Researcher: The target is the PTS transporter subunit EIIB from Fusobacterium, possibly just one domain. The site combines a helix near its N-terminus with strands and helices further along.

Target sequence: MKDTEKRGRLSSFFKSFSDKIQGKEAPKKIDTSKMSDDDFCELVIKELGGFENLILVDSCITRLRIEVKETEKINSEKIEALGSEGIIKVGENRLQIIFGDKAALIEKHYNKIKKDIEERLHHHSK

Starting minibinder: QLRYYINFEETVDFFENPSYSEEEKLNFANFIIEQAREVNSEEVIMEVARLILSGEGDEEYESLSPFEQVMFRFFRRMFRFLRRIAQ

Here is the predicted structure of the unmutated complex.
Amino acid sequence: MKDTEKRGRLSSFFKSFSDKIQGKEAPKKIDTSKMSDDDFCELVIKELGGFENLILVDSCITRLRIEVKETEKINSEKIEALGSEGIIKVGENRLQIIFGDKAALIEKHYNKIKKDIEERLHHHSK
Amino acid sequence: QLRYYINFEETVDFFENPSYSEEEKLNFANFIIEQAREVNSEEVIMEVARLILSGEGDEEYESLSPFEQVMFRFFRRMFRFLRRIAQ
């Protein structure tokens, strides 16, 4: 008597959950094929709220791991349009952004900016 | 206004990946459960967990779409993780 309920229950759950987390409207993709890696990474950092919004940036194979000051400064529509395959929450202000092989490029670029800023703040002279 | 979204194919192995801490895995699992509670009752979520962990859901697996099969594997790994840490 209950067999049809069991069969449909998983599919029903997956559909409702997918509609919630994926949304109904995909953003238009941005053509990044003609961007340099530097221009791409600058745009990603801008849409994450800029350098000042980023407390921690790290990468692993396909994921960019970030901690931000304010999650509301992240433009998730633009991040998805830039090719991100996911933004997931792993802590209060800690996110992971699935960027495939671009994750390492973004981390490297962030670290370059961070180093340049630290050198300017030193007002260093030798 | 932060919108979260998930590519389940890219995250299906998250809970088994040793690069993530148990705290990160638990925080992600809690986030998933919170999102599920917005559109499903607690009773539905618990029943889905039971079906998947008991193996009863395996009969439905073959009739799921390819996308739903990826979601099945994602939730199975998440629920197995949650069961493991509850022990």

Modeller: Every structure and binding effect here is predicted by computation, not measured in a laboratory. The binder's opening loop lies along the target's Glu85–Lys89 strand, while its helices cover the target's Leu10, Phe13, Phe14 and Phe17.

Researcher: Mutated residues are the binder's, and the partners they touch are the target's. The starting design is the current lead. What about R3E and E24R? Arg3 forms a salt bridge with Glu80 and hydrogen bonds with Gln22 and Ser76; Glu24 pairs with Arg65.

Modeller: The variant underperforms badly in silico. Both salt bridges vanish, Glu3 sits near the like-charged Glu77, and Arg24 only grazes Cys60. Either charge reversal could be responsible.

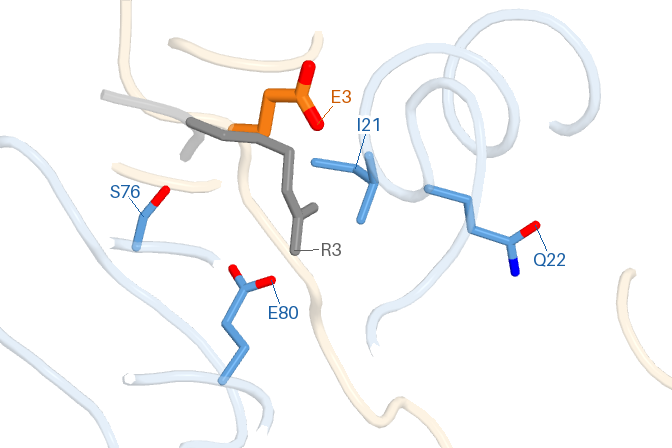
R3E near target Gln22, Ser76 and Glu80, with the old side chain gray, the new one orange and target residues blue. In every panel, a dashed line is a polar contact in that particular model; the discussion ignores those that don't recur across predictions.

Researcher: And S63N, L64M and F75M? Ser63 has no steady partner, Leu64 touches Ser11 and Phe14, and Phe75 rests on Phe13, Phe14 and Phe17.

Modeller: They roughly tie with the current lead in silico, so it stays. Asn63 brushes Arg7, Met64 keeps Phe14, and Met75 keeps Phe13 and Phe17. Flexible, nonpolar methionine seems an adequate stand-in here.

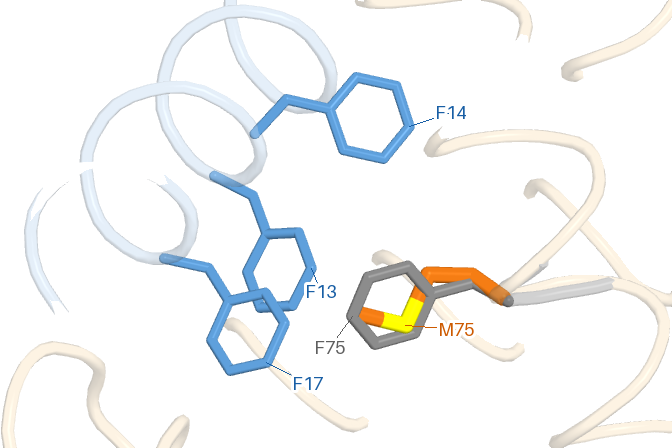
F75M beside target Phe13, Phe14 and Phe17, with the old binder overlaid on the new pose.

Researcher: What do I6F, E10D and F72L do? Ile6 nestles against Ile21 and Ile88, its backbone bonding to Gln22. Glu10 touches Ile98; Phe72 covers Leu10 and Phe14.

Modeller: This round underperforms by a wide margin in silico, with no reliable placement of the binder. A ring may crowd position 6, but there are no contacts to judge by.

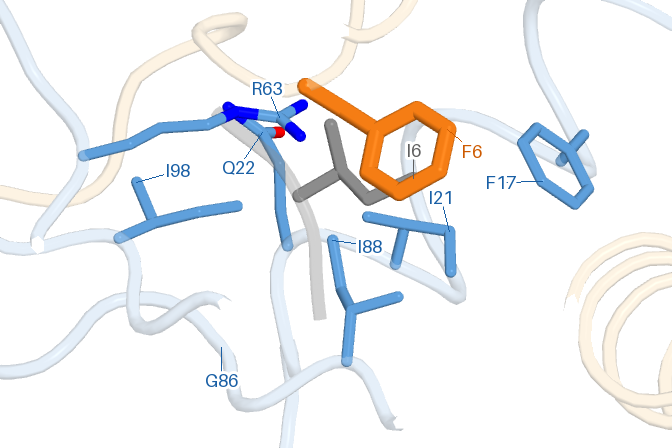
I6F with target Phe17, Ile21, Gln22 and Ile88.

Researcher: Suppose Ile6 leaves those isoleucines through I6N, alongside E56N, where Glu56 has no steady partner?

Modeller: In silico, that underperforms heavily, and the binding arrangement is uncertain. A polar amide plausibly suits those nonpolar neighbours poorly, though E56N could contribute.

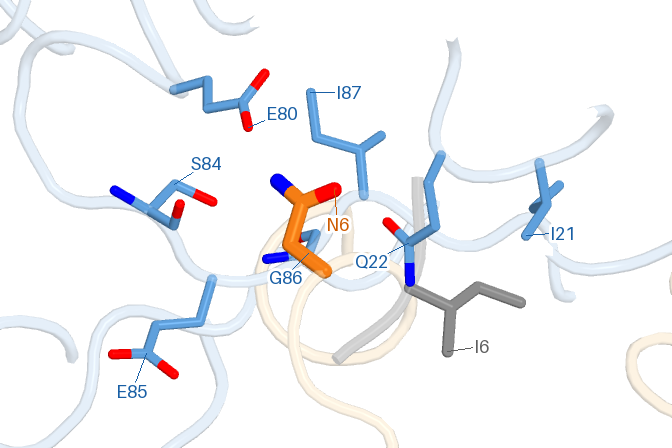
I6N overlaid on the earlier pose, near target Ile21, Gln22 and Glu85.

Researcher: How about Y5F and T11N? Tyr5 lies over Glu80 and Ser84–Ile87, hydrogen-bonding to Glu80, Ser84 and Ile87. Thr11 hardly reaches Ile98.

Modeller: The pair outperforms in silico and becomes the current lead. Phe5 retains the packing and the backbone bond to Ile87, so the hydroxyl looks dispensable. Asn11 adds a hydrogen bond to Arg63. Either could supply the gain.

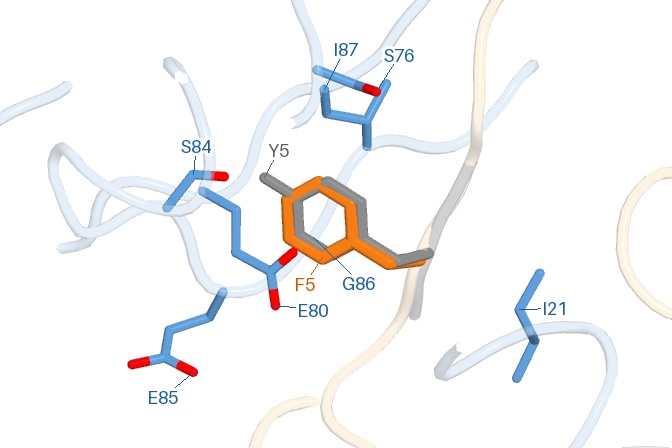
Y5F against target Glu80 and Ser84–Ile87.

Researcher: Then F5Y on that same patch, with A36P, where Ala36 touches Phe13 and Phe17?

Modeller: This underperforms in silico. Tyr5 bonds to Ser84 and Pro36 keeps both partners, but the binder's Ile6 loses the target's Ile21. Proline, lacking a backbone NH, may strain its helix.

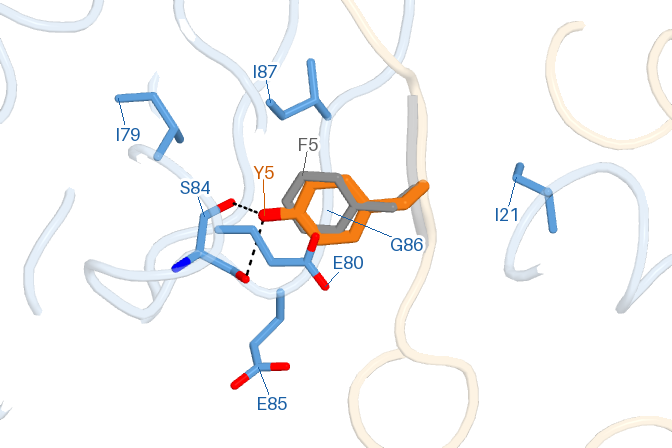
F5Y beside target Glu80, Ser84 and Ile87.

Researcher: What of F5I and F28D? Phe5 spans Glu80 and the strand; Phe28 leans on Ile88.

Modeller: They underperform sharply in silico. Ile5 touches only Gly86, Asp28 has no stable partner, and backbone bonds to Ile87 and Glu85 disappear. Removing both rings probably loosens the hold on the strand.

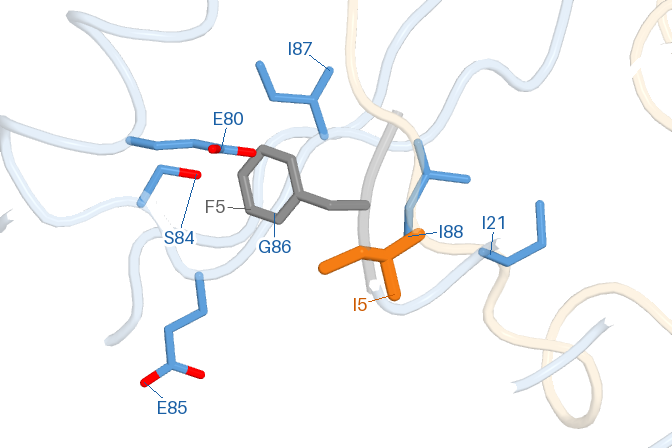
F5I near target Gly86, Ile87 and Ile88.

Researcher: Consider F5Y, N7P and M71Q. Besides Phe5's strand contacts, Asn7 hydrogen-bonds to Glu85, including backbone to backbone, and Met71 touches Phe14, Phe17 and Ser18.

Modeller: The combination underperforms in silico. Tyr5 bonds to Ser84, Pro7 trades Glu85 for packing on Gly86 and Ile98, and Gln71 keeps only Phe14. Lost backbone pairing and thinner nonpolar cover are both plausible costs.

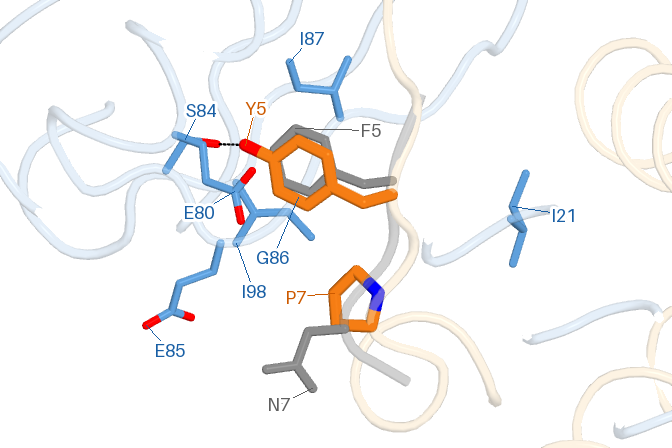
F5Y and N7P along target Ser84–Ile87, with Ile98.

Researcher: And N40D with E68S? Asn40 touches Phe13 and bonds to Ser16; Glu68 bonds to Ser11 and touches Phe14.

Modeller: These outperform in silico, and both carry into the current lead. Asp40 preserves its contacts, while Ser68 keeps only Phe14. The contacts leave the gain unexplained.

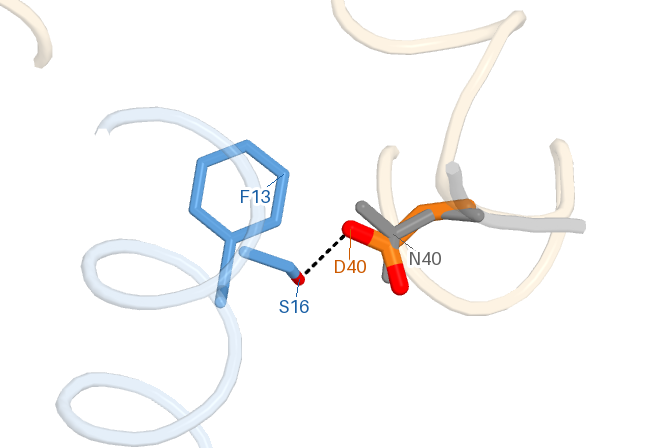
N40D beside target Phe13 and Ser16.

Researcher: What happens with Y4E, F5V and E60K? Tyr4 covers Ile87–Lys89, Phe5 lies alongside, and Glu60 touches Gly8 and bonds to the backbone of Leu10 and Ser11.

Modeller: The design underperforms severely in silico, with no trustworthy pose. It sheds two rings, and lysine cannot accept hydrogen bonds as glutamate does; either may matter.

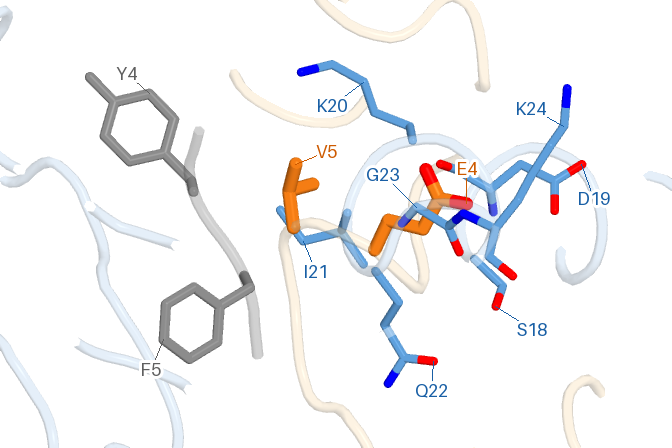
F5V and Y4E overlaid on the earlier pose, near target Ser18–Lys24.

Researcher: How do R3S and S68E fare? Arg3 pairs with Glu80, its backbone bonding to Ser76; Ser68 touches Phe14.

Modeller: Together they underperform in silico. Ser3 keeps the backbone bond but loses the salt bridge, while Glu68 regains Ser11. The missing charge pair is a reasonable suspect.

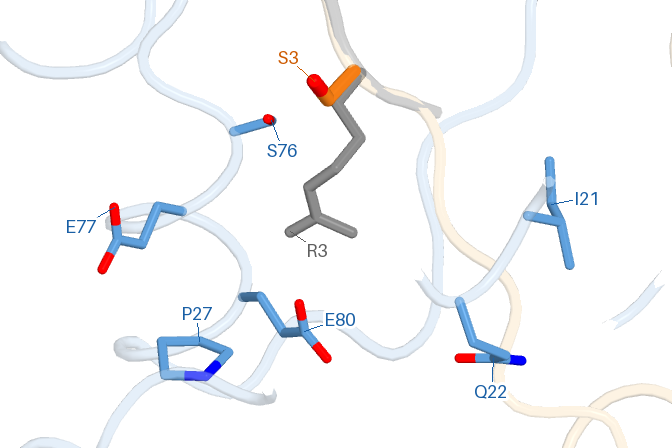
R3S near target Ser76, Glu77 and Glu80.

Researcher: Take F5E, V39L and E60T. Phe5 rests on Glu80 and the strand, Val39 on Ser16 and Lys20, and Glu60 bonds to Leu10 and Ser11.

Modeller: In silico they underperform greatly, and no dependable complex emerges. Glutamate near the target's Glu80 and Glu85 would invite repulsion, though the other mutations may share the blame.

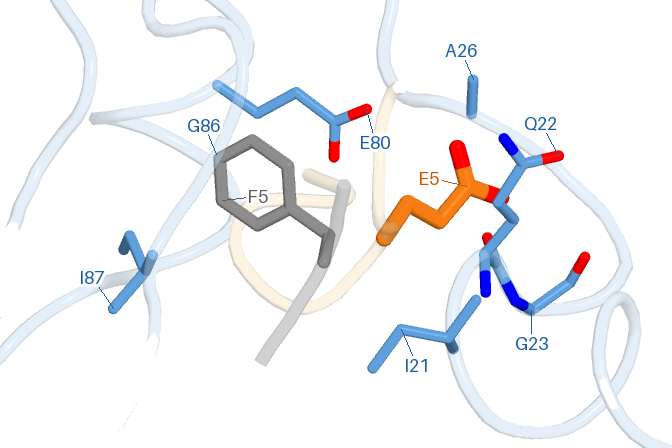
F5E overlaid on the earlier pose, near target Glu80, Gly86 and Ile87.

Researcher: What about E10A, F67L and S68E? Glu10 now touches Glu85, Phe67 touches Ser18, and Ser68 touches Phe14.

Modeller: This set outperforms in silico and becomes the current lead. Ala10 still touches Glu85, Leu67 skims Ser18 and Gln22, and Glu68 bonds to Ser11 and forms a salt bridge with Arg7. The binder's Asn11 also gains a bond to the target's Glu85 backbone. Removing an acid beside Glu85 may help. Glu68 cannot claim the credit, given its mixed showing.

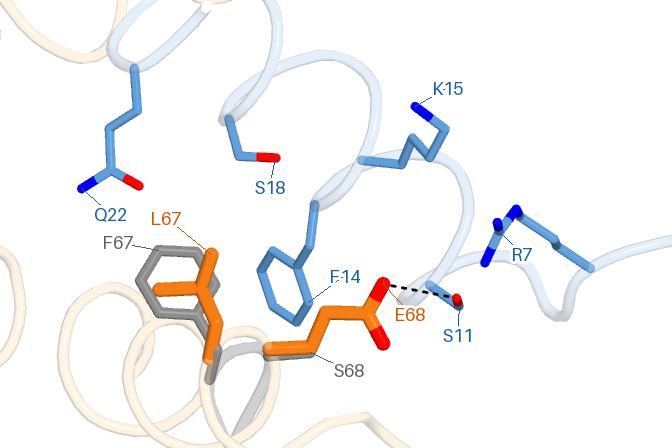
S68E and F67L near target Arg7, Ser11, Phe14 and Ser18.

Researcher: And F5Y, D40H and E68Q? Phe5 holds its strand patch, Asp40 now only grazes Phe13 and Ser16, and Glu68 pairs with Arg7.

Modeller: They underperform in silico. Tyr5 bonds to Glu80 and Ser84, His40 to Ser16, and Gln68 to Ser11, but the Arg7 salt bridge goes. Extra hydrogen bonds may not repay the cost of shedding water.

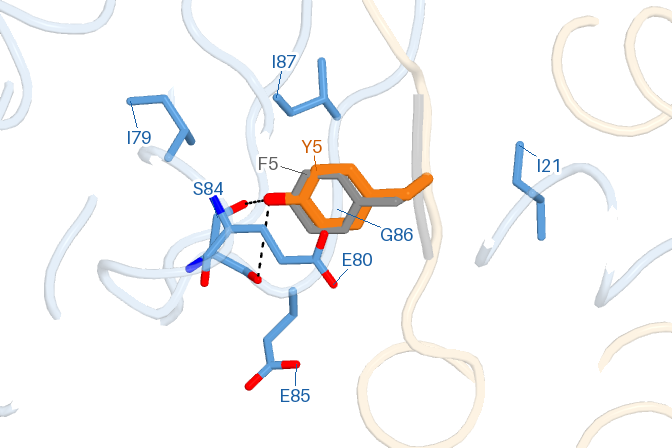
F5Y with target Glu80, Ser84 and Gly86.

Researcher: What follows from R3Y and I6Q? Arg3 pairs with Glu80; Ile6 sits against Ile21 and Ile88.

Modeller: The variant underperforms drastically in silico. Tyr3 takes over Ile87–Lys89, the binder's Tyr4 bonds to the target's Glu80, and Gln6 bonds to Glu80 and Glu85. The loop apparently slips by one residue, perhaps because its anchors are gone.

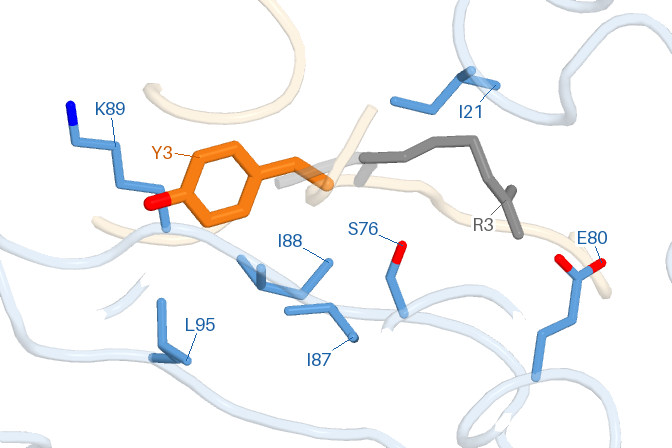
R3Y near target Glu80, Ile87–Lys89 and Leu95.

Researcher: How about Y4D and L51A? Tyr4 covers Ile87–Lys89; Leu51 touches Arg9 and Leu10.

Modeller: It underperforms by a long way in silico. Asp4 keeps Ile88 and bonds to Lys89's backbone but loses Ile87, while Ala51 scarcely reaches Leu10. Both probably leave nonpolar surface uncovered.

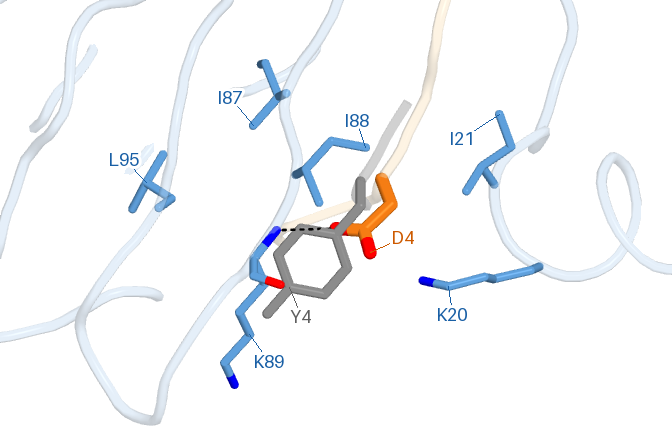
Y4D beside target Ile87, Ile88 and Lys89.

Researcher: And F5L with A10V? Phe5 spans Glu80 and Ser84–Ile87; Ala10 touches Glu85.

Modeller: These underperform strongly in silico. Leu5 loses Ser84, and Val10 moves to Arg63 and Ile98. The binder's Ile6 and Asn7 lose packing on the target's Ile88 and Glu85, respectively. A flat ring may seat the loop better, or valine may displace it.

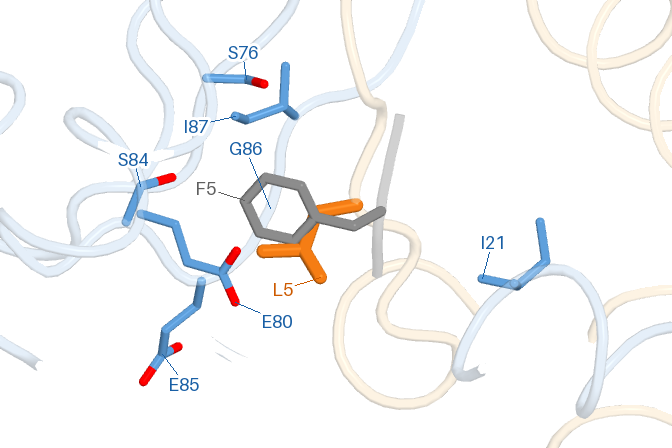
F5L against target Glu80 and Ser84–Ile87.

Researcher: Which design is best overall?

Modeller: The current lead, carrying Y5F, E10A, T11N, N40D and F67L, with Glu68 restored. It far outperforms the start in silico, with a confidently modelled interface.

Final sequence: QLRYFINFEANVDFFENPSYSEEEKLNFANFIIEQAREVDSEEVIMEVARLILSGEGDEEYESLSPLEQVMFRFFRRMFRFLRRIAQ

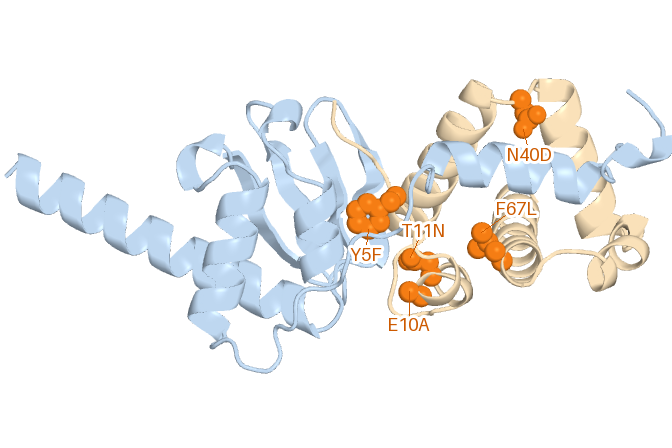
The final complex, target pale blue and binder pale orange, with side chains that differ from the start as orange spheres.

Researcher: So what does this target want from a binder?

Modeller: The predictions favor a loop paired backbone to backbone with the target's Glu85 and Ile87. On the binder, that means positive Arg3 facing the target's Glu80, aromatic Tyr4 and Phe5, nonpolar Ile6, and Asn7 with its backbone free to bond. Small Ala10 and polar Asn11 fit nearby.

Nonpolar binder residues such as Leu51, Met71, Phe72 and Phe75 cover the target's Leu10, Phe13, Phe14 and Phe17, while binder Phe28 meets target Ile88. The binder's Glu24, Glu60 and Glu68 complement the target's Arg65, Leu10–Ser11 backbone and Arg7, respectively.

The predictions argue against reversing those charges, removing the loop's rings, replacing nonpolar anchors with polar ones, and putting proline at binder positions 7 or 36. Since every round combines mutations, each single-position preference remains an inference.